Scientist: What stands out to me on bacterial ribosomal protein L7/L12 is a leucine right after a glycine, a greasy foothold on a surface crowded with lysines. These are the sequences I'm starting from.

Target, L7/L12: MADEAQKSETVEVPEKFKALVEQIEKLTALELSDNVELTAAGANKISVIKIVREVTQKGLKEAKDMVDGAPKVVKEGATKEEADELKKKLEEAGAQVTLK

Starting binder, a 94-residue minibinder: SERRRRRRKLRIMKKYLRMLREELIKHGGEEADIDDVDAMLNLVELAEDIDAGGAIVESARELFLELAKELADKYGKEHPRIKELYEEAKRELQ

In silico complex, binder last:
């Protein structure tokens, strides 16, 4: 109980729950942001451009320029679920993708 | 042949992209829309230059029809020819 006094002077989280709270905070941070980077377009660049245009909601020229300029971040701050889904779609089209 | 059909589809896409470009210029279409048409033309020309296979040509067809539909939706009420071009292209590419 002595460690509780050191930690709890301003915010009262009982010591026995501190590890759980830290795990929740770590899971939230891990879930909050991945950047999805297109590193190469692969053999079917047109299919990749189509996906990038859908995700970014940019015009076709801008989407093409992004793909031509790979390596390029095509989505910032994605949740893990969003990043995994986009990575899968891009890889199915033949692209190489890195989550950062 | 399948190669001849794929190349015919690319020629049809170029034909309608040029006509859409002309209509956009004629009616003072937004520069961004003209840029999109030019980008799509570049992609179709690339597909021709590499003698692209069926998967790439199908991707080009889908992307072209998406772009043409967007232009028809945006400009077609005031400029019916743009909508007509989309519908004609869709029929020829089916």
């Amino acid at each position: 109980m002595a460690d509780e006094a050191q930690k709890s002077e301003t915010v009262e989280v009982p010591e026995k729950f501190k590890a759980l709270v830290e795990q929740i905070e770590k899971l939230t941070a891990l879930e909050l942001s991945d950047n999805v980077e297109l590193t190469a377009a692969g053999a079917n660049k047109i299919s990749v451009i189509k996906i990038v245009r859908e995700v970014t909601q940019k015009g076709l020229k801008e989407a093409k320029d992004m793909v031509d300029g790979a390596p390029k971040v095509v989505k910032e701050g994605a949740t893990k679920e969003e990043a995994d889904e986009l990575k899968k779609k891009l890889e199915e089209a033949g692209a190489q993708v890195t989550l950062k | 042949s399948e190669r001849r059909r794929r190349r015919r589809k690319l020629r049809i896409m170029k034909k309608y992209l040029r006509m859409l470009r002309e209509e956009l210029i004629k009616h003072g279409g937004e520069e961004a829309d003209i840029d999109d048409v030019d980008a799509m033309l570049n992609l179709v020309e690339l597909a021709e230059d590499i003698d692209a296979g069926g998967a790439i040509v199908e991707s080009a067809r889908e992307l072209f029809l998406e772009l043409a539909k967007e232009l028809a939706d945006k400009y077609g009420k005031e400029h019916p020819r743009i909508k007509e071009l989309y519908e004609e292209a869709k029929r020829e590419l089916q």

That leucine is target L60, next to G59. What surrounds it, and how is an edit judged?

Colleague: Target I46 and I49 extend the greasy patch, while target K45, K50, R53, K61 and K64 ring it with positive charge. The binder meets it with helices 2 and 3. Poses and effects alike are computed, inferred from how a structure prediction model scores the interface; nothing is measured. Each candidate starts from the incumbent, the best design so far, and replaces it only if predicted to be better.

Scientist: Take I56R/L63Y/E70D, all on binder helix 3. I56 packs on target N44, L63 on target I46, K50 and L60, and E70 forms a salt bridge with target R53. What happens?

Colleague: This is a much poorer predicted binder, so the incumbent stays. The model finds no pose reliable enough to read new contacts from. R56 probably hurts by bringing positive charge to a lysine-rich surface, but the three edits can't be separated.

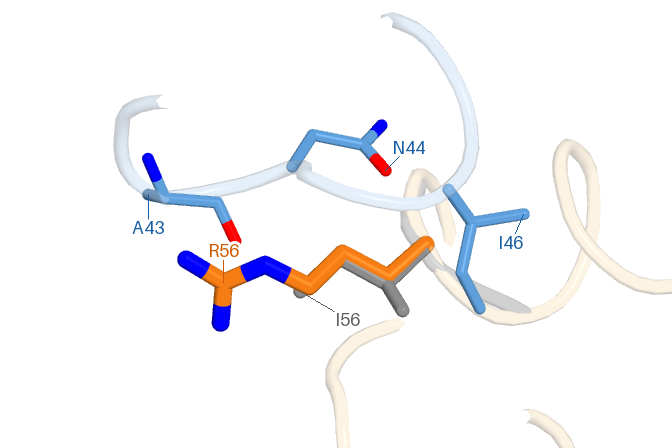
Close-up of I56R laid onto the earlier design's pose, with the old side chain gray, the new one orange and target A43, N44 and I46 blue. Dashes in these pictures mark polar contacts in a single prediction; the text goes by what most predictions agree on, which may be fewer bonds.

Scientist: Next, L43A/A55F/E70F. L43, on binder helix 2, packs on target I46, I49 and K64. A55 only grazes target N44, and E70 holds its salt bridge with target R53.

Colleague: The calculation strongly disfavors it, and again the complex has no dependable pose. A43 is much smaller than leucine, so it likely offers the target's isoleucines too little greasy surface.

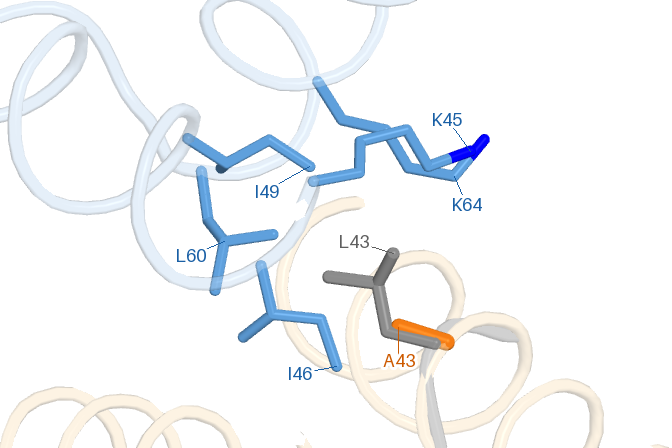
Close-up of L43A laid onto the earlier design's pose, with target K45, I46, I49, L60 and K64.

Scientist: And A39Y/L43F/E70R? A39 packs on target K61, L43 on target I46, I49 and K64, and E70 pairs with target R53.

Colleague: The modelled interface deteriorates badly, leaving no contacts worth interpreting. R70 would set like charge against target R53, a plausible contributor among three edits.

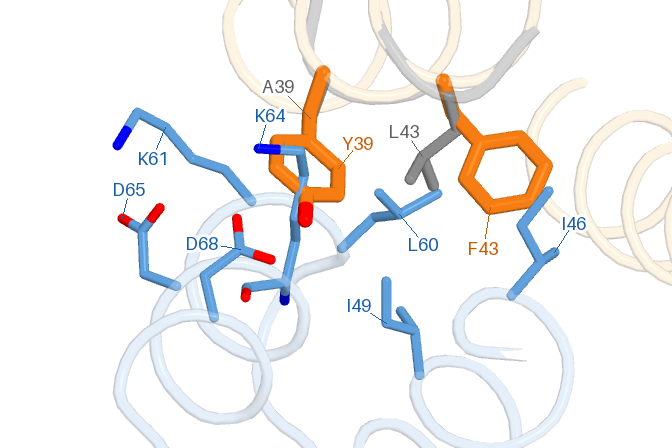
Close-up of A39Y and L43F laid onto the earlier design's pose, with target I46, I49, L60, K61, K64, D65 and D68.

Scientist: What about L46I/L63F/E70D? L46, on binder helix 2, just brushes target K45. L63 packs on target I46, K50 and L60, and E70 bridges to target R53.

Colleague: Predicted affinity is far lower, and the incumbent is unchanged. The pose can't be trusted here either. The aromatic ring of F63 is bulkier than leucine and may fit poorly, though no single edit is isolated.

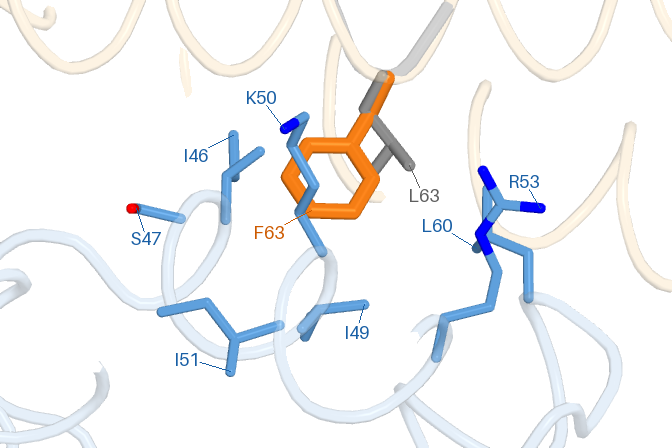
Close-up of L63F laid onto the earlier design's pose, with target I46, S47, I49, K50, I51, R53 and L60.

Scientist: Now N42H/A47L/I56Q. N42 skims target K64, A47 has no steady contact with the target, and I56 packs on target N44.

Colleague: It is a better predicted binder and becomes the incumbent, so all three edits carry forward. L47 now packs on target I46, Q56 keeps its packing on target N44, and H42 makes no steady contact. Nearby, S59 trades packing on target S47 for a hydrogen bond to it, and E66 stops packing on target K50. The extra greasy contact from L47 may help, but the edits arrive together.

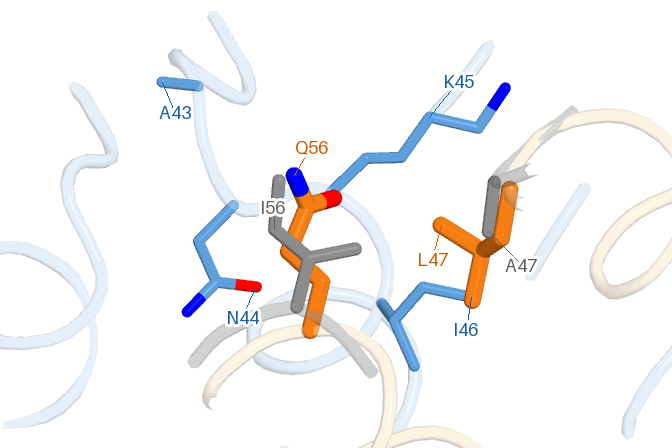
Close-up of I56Q and A47L, with target A43, N44, K45 and I46.

Scientist: On that incumbent, D35G/M40F/L47V, all on binder helix 2. D35 packs on target K61, M40 on target L60 and L47 on target I46.

Colleague: A much poorer predicted binder, with no believable placement on the target. G35 removes a negative charge beside target K61, which probably costs something. None of these edits is kept.

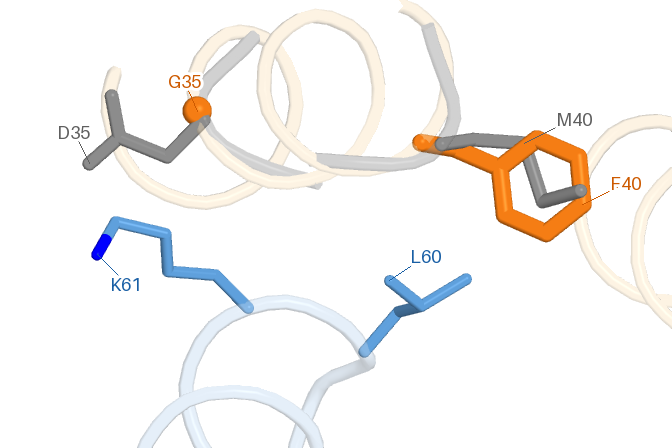
Close-up of M40F and D35G laid onto the earlier design's pose, with target L60 and K61.

Scientist: Then D35Q/L43F/L63A? D35 packs on target K61, L43 on target I46, I49 and K64, and L63 now on target K50 and L60.

Colleague: Strongly disfavored by the calculation, and the pose is lost. A63 is small and likely leaves target L60 short of a greasy partner, though the other two edits may matter as much.

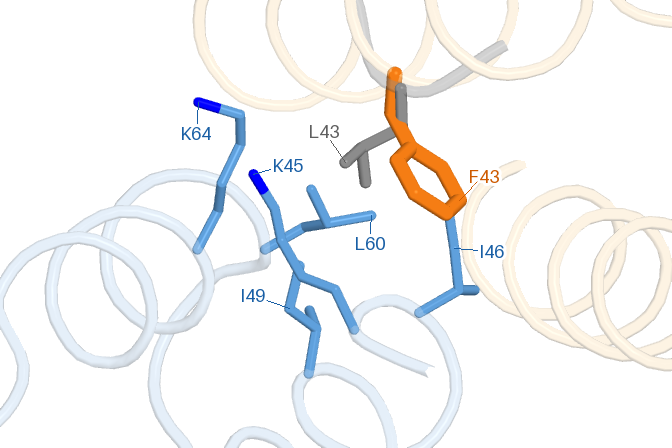
Close-up of L43F laid onto the earlier design's pose, with target K45, I46, I49, L60 and K64.

Scientist: Here is a set of greasy-for-greasy swaps: L43I/L63M/L67V. L43 packs on target I46, I49 and K64, L63 on target K50 and L60, and L67 lightly touches target L60.

Colleague: The modelled interface deteriorates badly, yet its contacts stay readable. I43 packs on target I46, L60 and K64, while M63 reaches target I46, I49, K50 and L60. V67 grazes target R53 and L60, and A39 gains packing on target L60. Those contacts don't explain so large a drop.

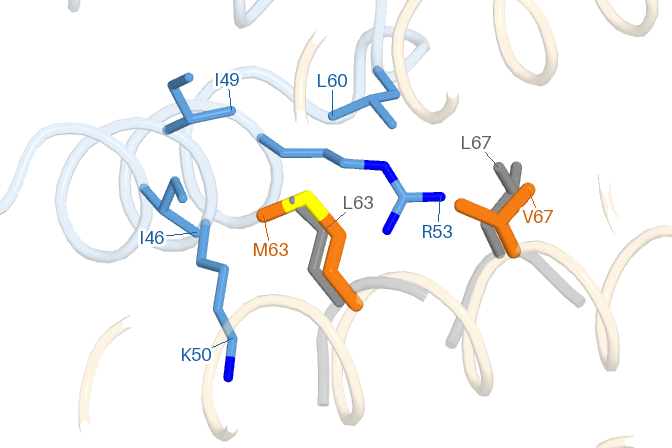
Close-up of L63M and L67V, with target I46, I49, K50, R53 and L60.

Scientist: How about S59Y/E62D/L63V, on binder helix 3? S59 packs on target I46 and hydrogen-bonds to target S47, E62 has a salt bridge with target K50, and L63 packs on target K50 and L60.

Colleague: Predicted affinity is far lower, and the incumbent holds. No contacts can be read with confidence. Y59 is much larger than serine and may crowd the interface.

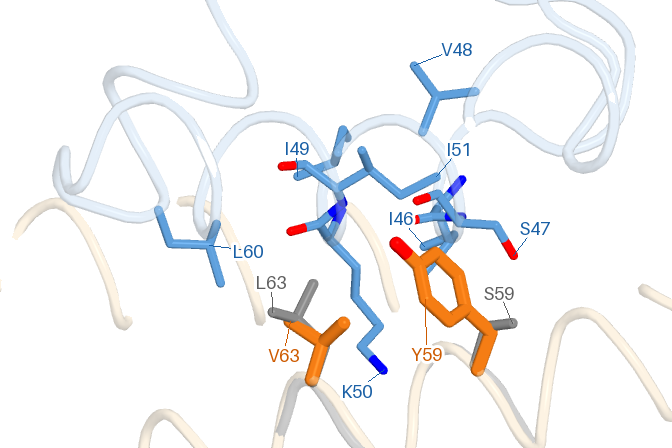
Close-up of S59Y and L63V laid onto the earlier design's pose, with target I46, S47, V48, I49, K50, I51 and L60.

Scientist: Next, R4A/R7M/L46P. R4 and R7 sit on binder helix 1 without steady target contact, and L46 barely reaches target K45.

Colleague: The modelled interface improves, so this is the new incumbent, keeping H42, L47 and Q56 as well. A4, M7 and P46 all lack steady target contact. S59 goes back to packing on target S47 and loses its hydrogen bond there. The contacts don't account for the gain, and proline is usually awkward inside a helix, so I'd leave the cause open.

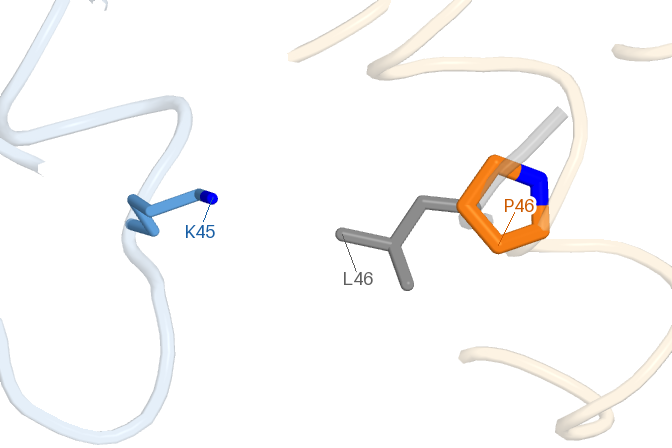
Close-up of L46P, with target K45.

Scientist: Against that, D36L/A60K/E66H. D36 packs on target G59 and L60, and its side chain hydrogen-bonds to the backbone of target L60 and K61. A60 grazes target I46. E66 packs on target K50 and forms salt bridges with target K50 and R53, despite lying near target E54.

Colleague: It is a much poorer predicted binder, without a usable pose. L36 can't make the hydrogen bonds that D36 makes, a likely part of the loss.

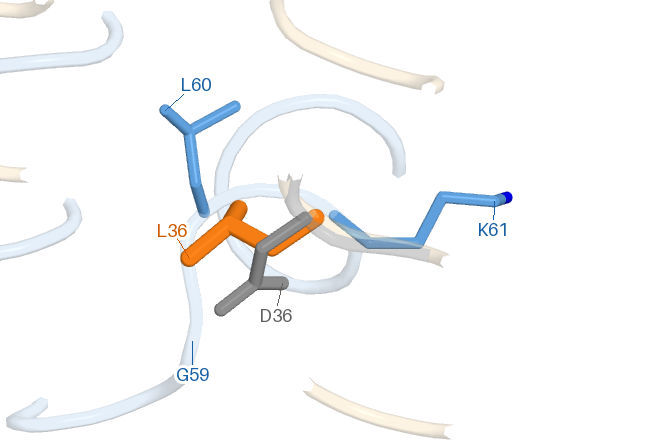
Close-up of D36L laid onto the earlier design's pose, with target G59, L60 and K61.

Scientist: A gentler change at the same place: D36E/L63M/L67S. D36 has the contacts just described, L63 packs on target I46, K50 and L60, and L67 lightly touches target R53 and L60.

Colleague: Still strongly disfavored. E36 keeps the packing and both backbone hydrogen bonds, and M63 keeps all three partners. S67 only grazes target R53. L43 adds packing on target L60 and Q56 on target N44, while S59 swaps its hydrogen bond to target N44 for one to target S47. These contacts don't explain the size of the loss.

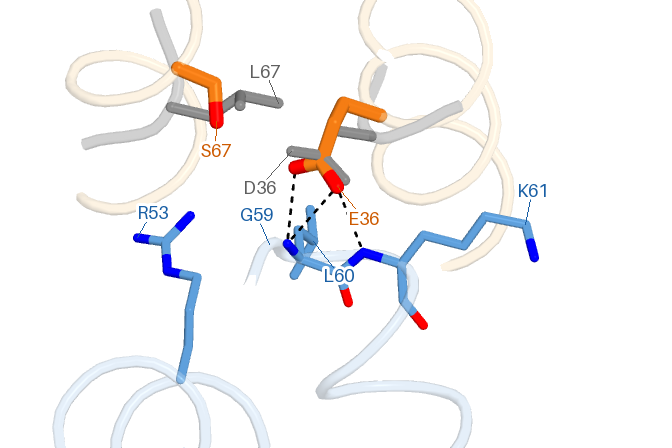
Close-up of D36E and L67S, with target R53, G59, L60 and K61.

Scientist: And L43Y/Q56R/E70M? L43 packs on target I46, I49 and K64, Q56 skirts target A43, N44 and I46, and E70 pairs with target R53.

Colleague: The modelled interface deteriorates badly, with no reliable contacts left. M70 carries no charge to offer target R53, which may contribute.

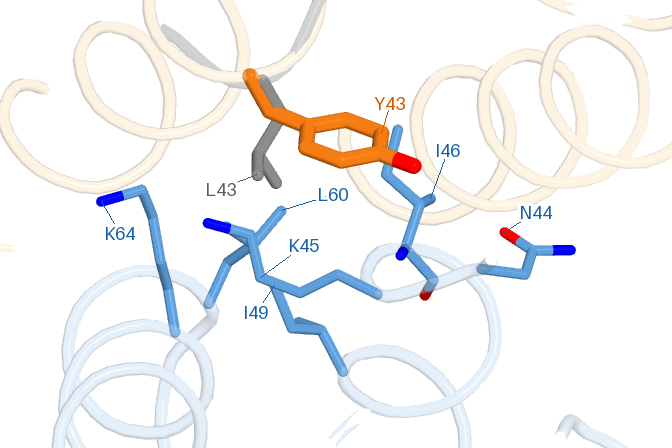
Close-up of L43Y laid onto the earlier design's pose, with target N44, K45, I46, I49, L60 and K64.

Scientist: D36G/E62P/L67K, then. D36 packs on target G59 and L60 and bonds to the backbone of target L60 and K61, E62 packs on target K50, and L67 brushes target R53 and L60.

Colleague: Predicted affinity is far lower, and the pose falls apart. G36 has no side chain to hydrogen-bond to the target's backbone, one probable cost among three edits.

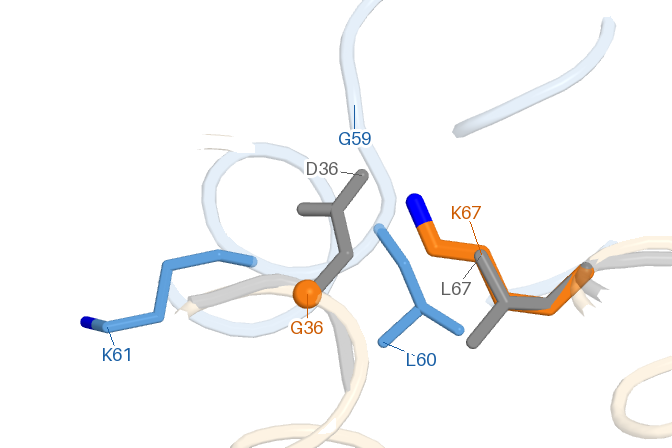
Close-up of D36G and L67K laid onto the earlier design's pose, with target G59, L60 and K61.

Scientist: Next, Q56W/E66Y/L67D. Q56 lightly touches target A43, N44 and I46. E66 packs on target K50 and bridges to target K50 and R53. L67 grazes target R53 and L60.

Colleague: A much poorer predicted binder, despite visible gains. W56 packs on target A43, N44 and I46, D67 forms a salt bridge with target R53 and packs on L60, A39 also packs on target L60, and S59 hydrogen-bonds to target S47. But Y66 packs only on target R53, and E62 loses target K50. Losing the negative charge of E66 may outweigh the rest.

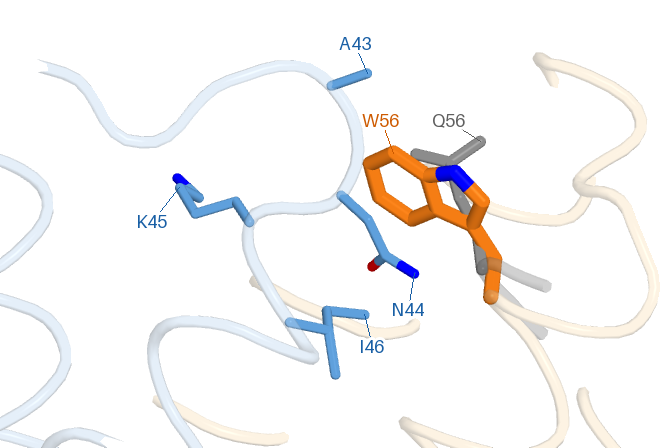
Close-up of Q56W, with target A43, N44, K45 and I46.

Scientist: What of M40E/L43N/E66A? M40 packs on target L60, L43 on target I46, I49 and K64, and E66 packs on target K50 and bridges to target K50 and R53.

Colleague: Strongly disfavored, and no pose holds up. N43 is polar where the target's isoleucines favor something greasy, a reasonable partial cause.

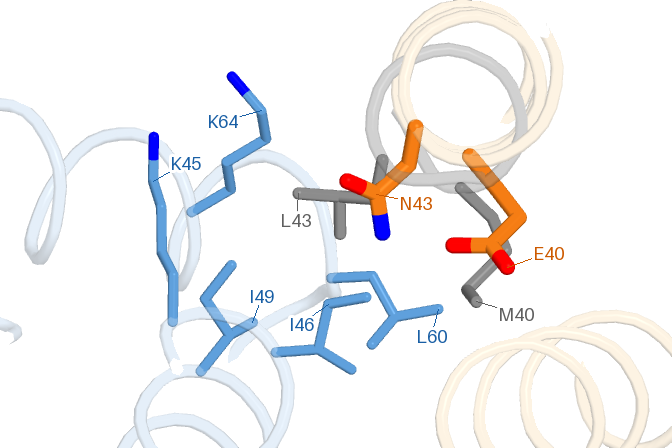
Close-up of L43N and M40E, with target K45, I46, I49, L60 and K64.

Scientist: And A55W/L63Y/E70W? A55 just meets target N44, L63 packs on target I46, K50 and L60, and E70 has its salt bridge with target R53.

Colleague: The modelled interface deteriorates badly, and the incumbent stands. With no dependable pose, I can only infer that Y63, bulkier and more polar than leucine, suits the greasy patch less well.

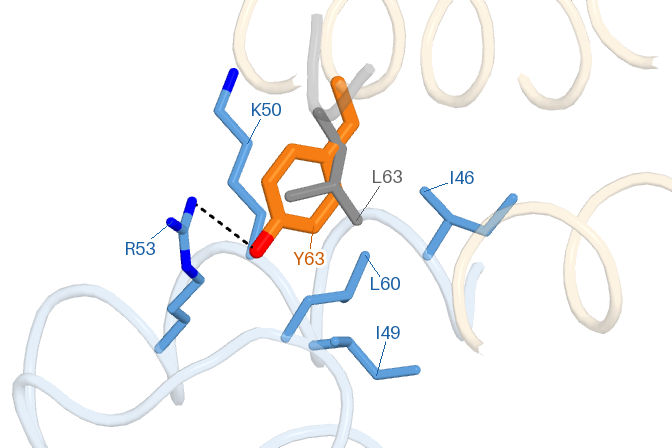
Close-up of L63Y, with target I46, I49, K50, R53 and L60.

Scientist: Which design is best overall, then?

Colleague: The one carrying R4A/R7M/N42H/L46P/A47L/I56Q, a far better predicted binder than the start.

Final binder: SERARRMRKLRIMKKYLRMLREELIKHGGEEADIDDVDAMLHLVEPLEDIDAGGAQVESARELFLELAKELADKYGKEHPRIKELYEEAKRELQ

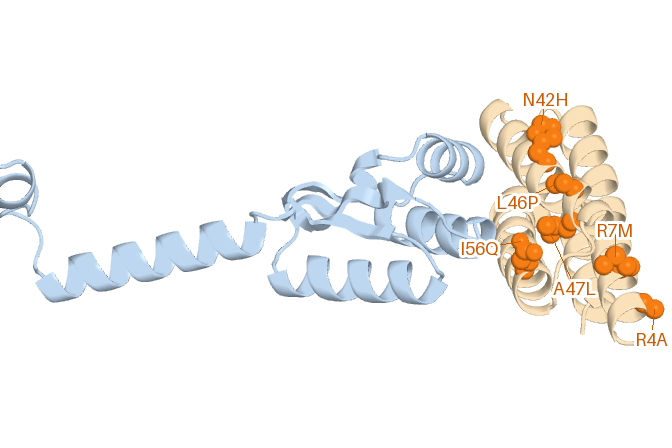
The whole final complex, with the target pale blue, the binder pale orange and the side chains that differ from the start as orange spheres.

Scientist: So what does this target want from a binder?

Colleague: The predictions favor a greasy core ringed by acids. Binder L43, L47 and L63, with M40, cover target I46, I49 and L60. Every replacement tried at 43 and 63 sits in a much poorer candidate, even similar greasy ones, so leucine looks the safest choice there. D36 suits the backbone at target L60 and K61, and even glutamate comes with a large loss. D35 sits by target K61, E62 by K50, E66 by K50 and R53, and E70 by R53; the predictions favor keeping those negative charges. S59 is best left small and polar, and Q56 is preferable to arginine or tryptophan.

What to avoid, as far as the predictions go, is added positive charge facing the target's lysines and R53, bulky rings in place of L43 or L63, and loss of the acids. Every candidate changes three residues at once, so these are leanings for whole sets, not proven effects of single edits.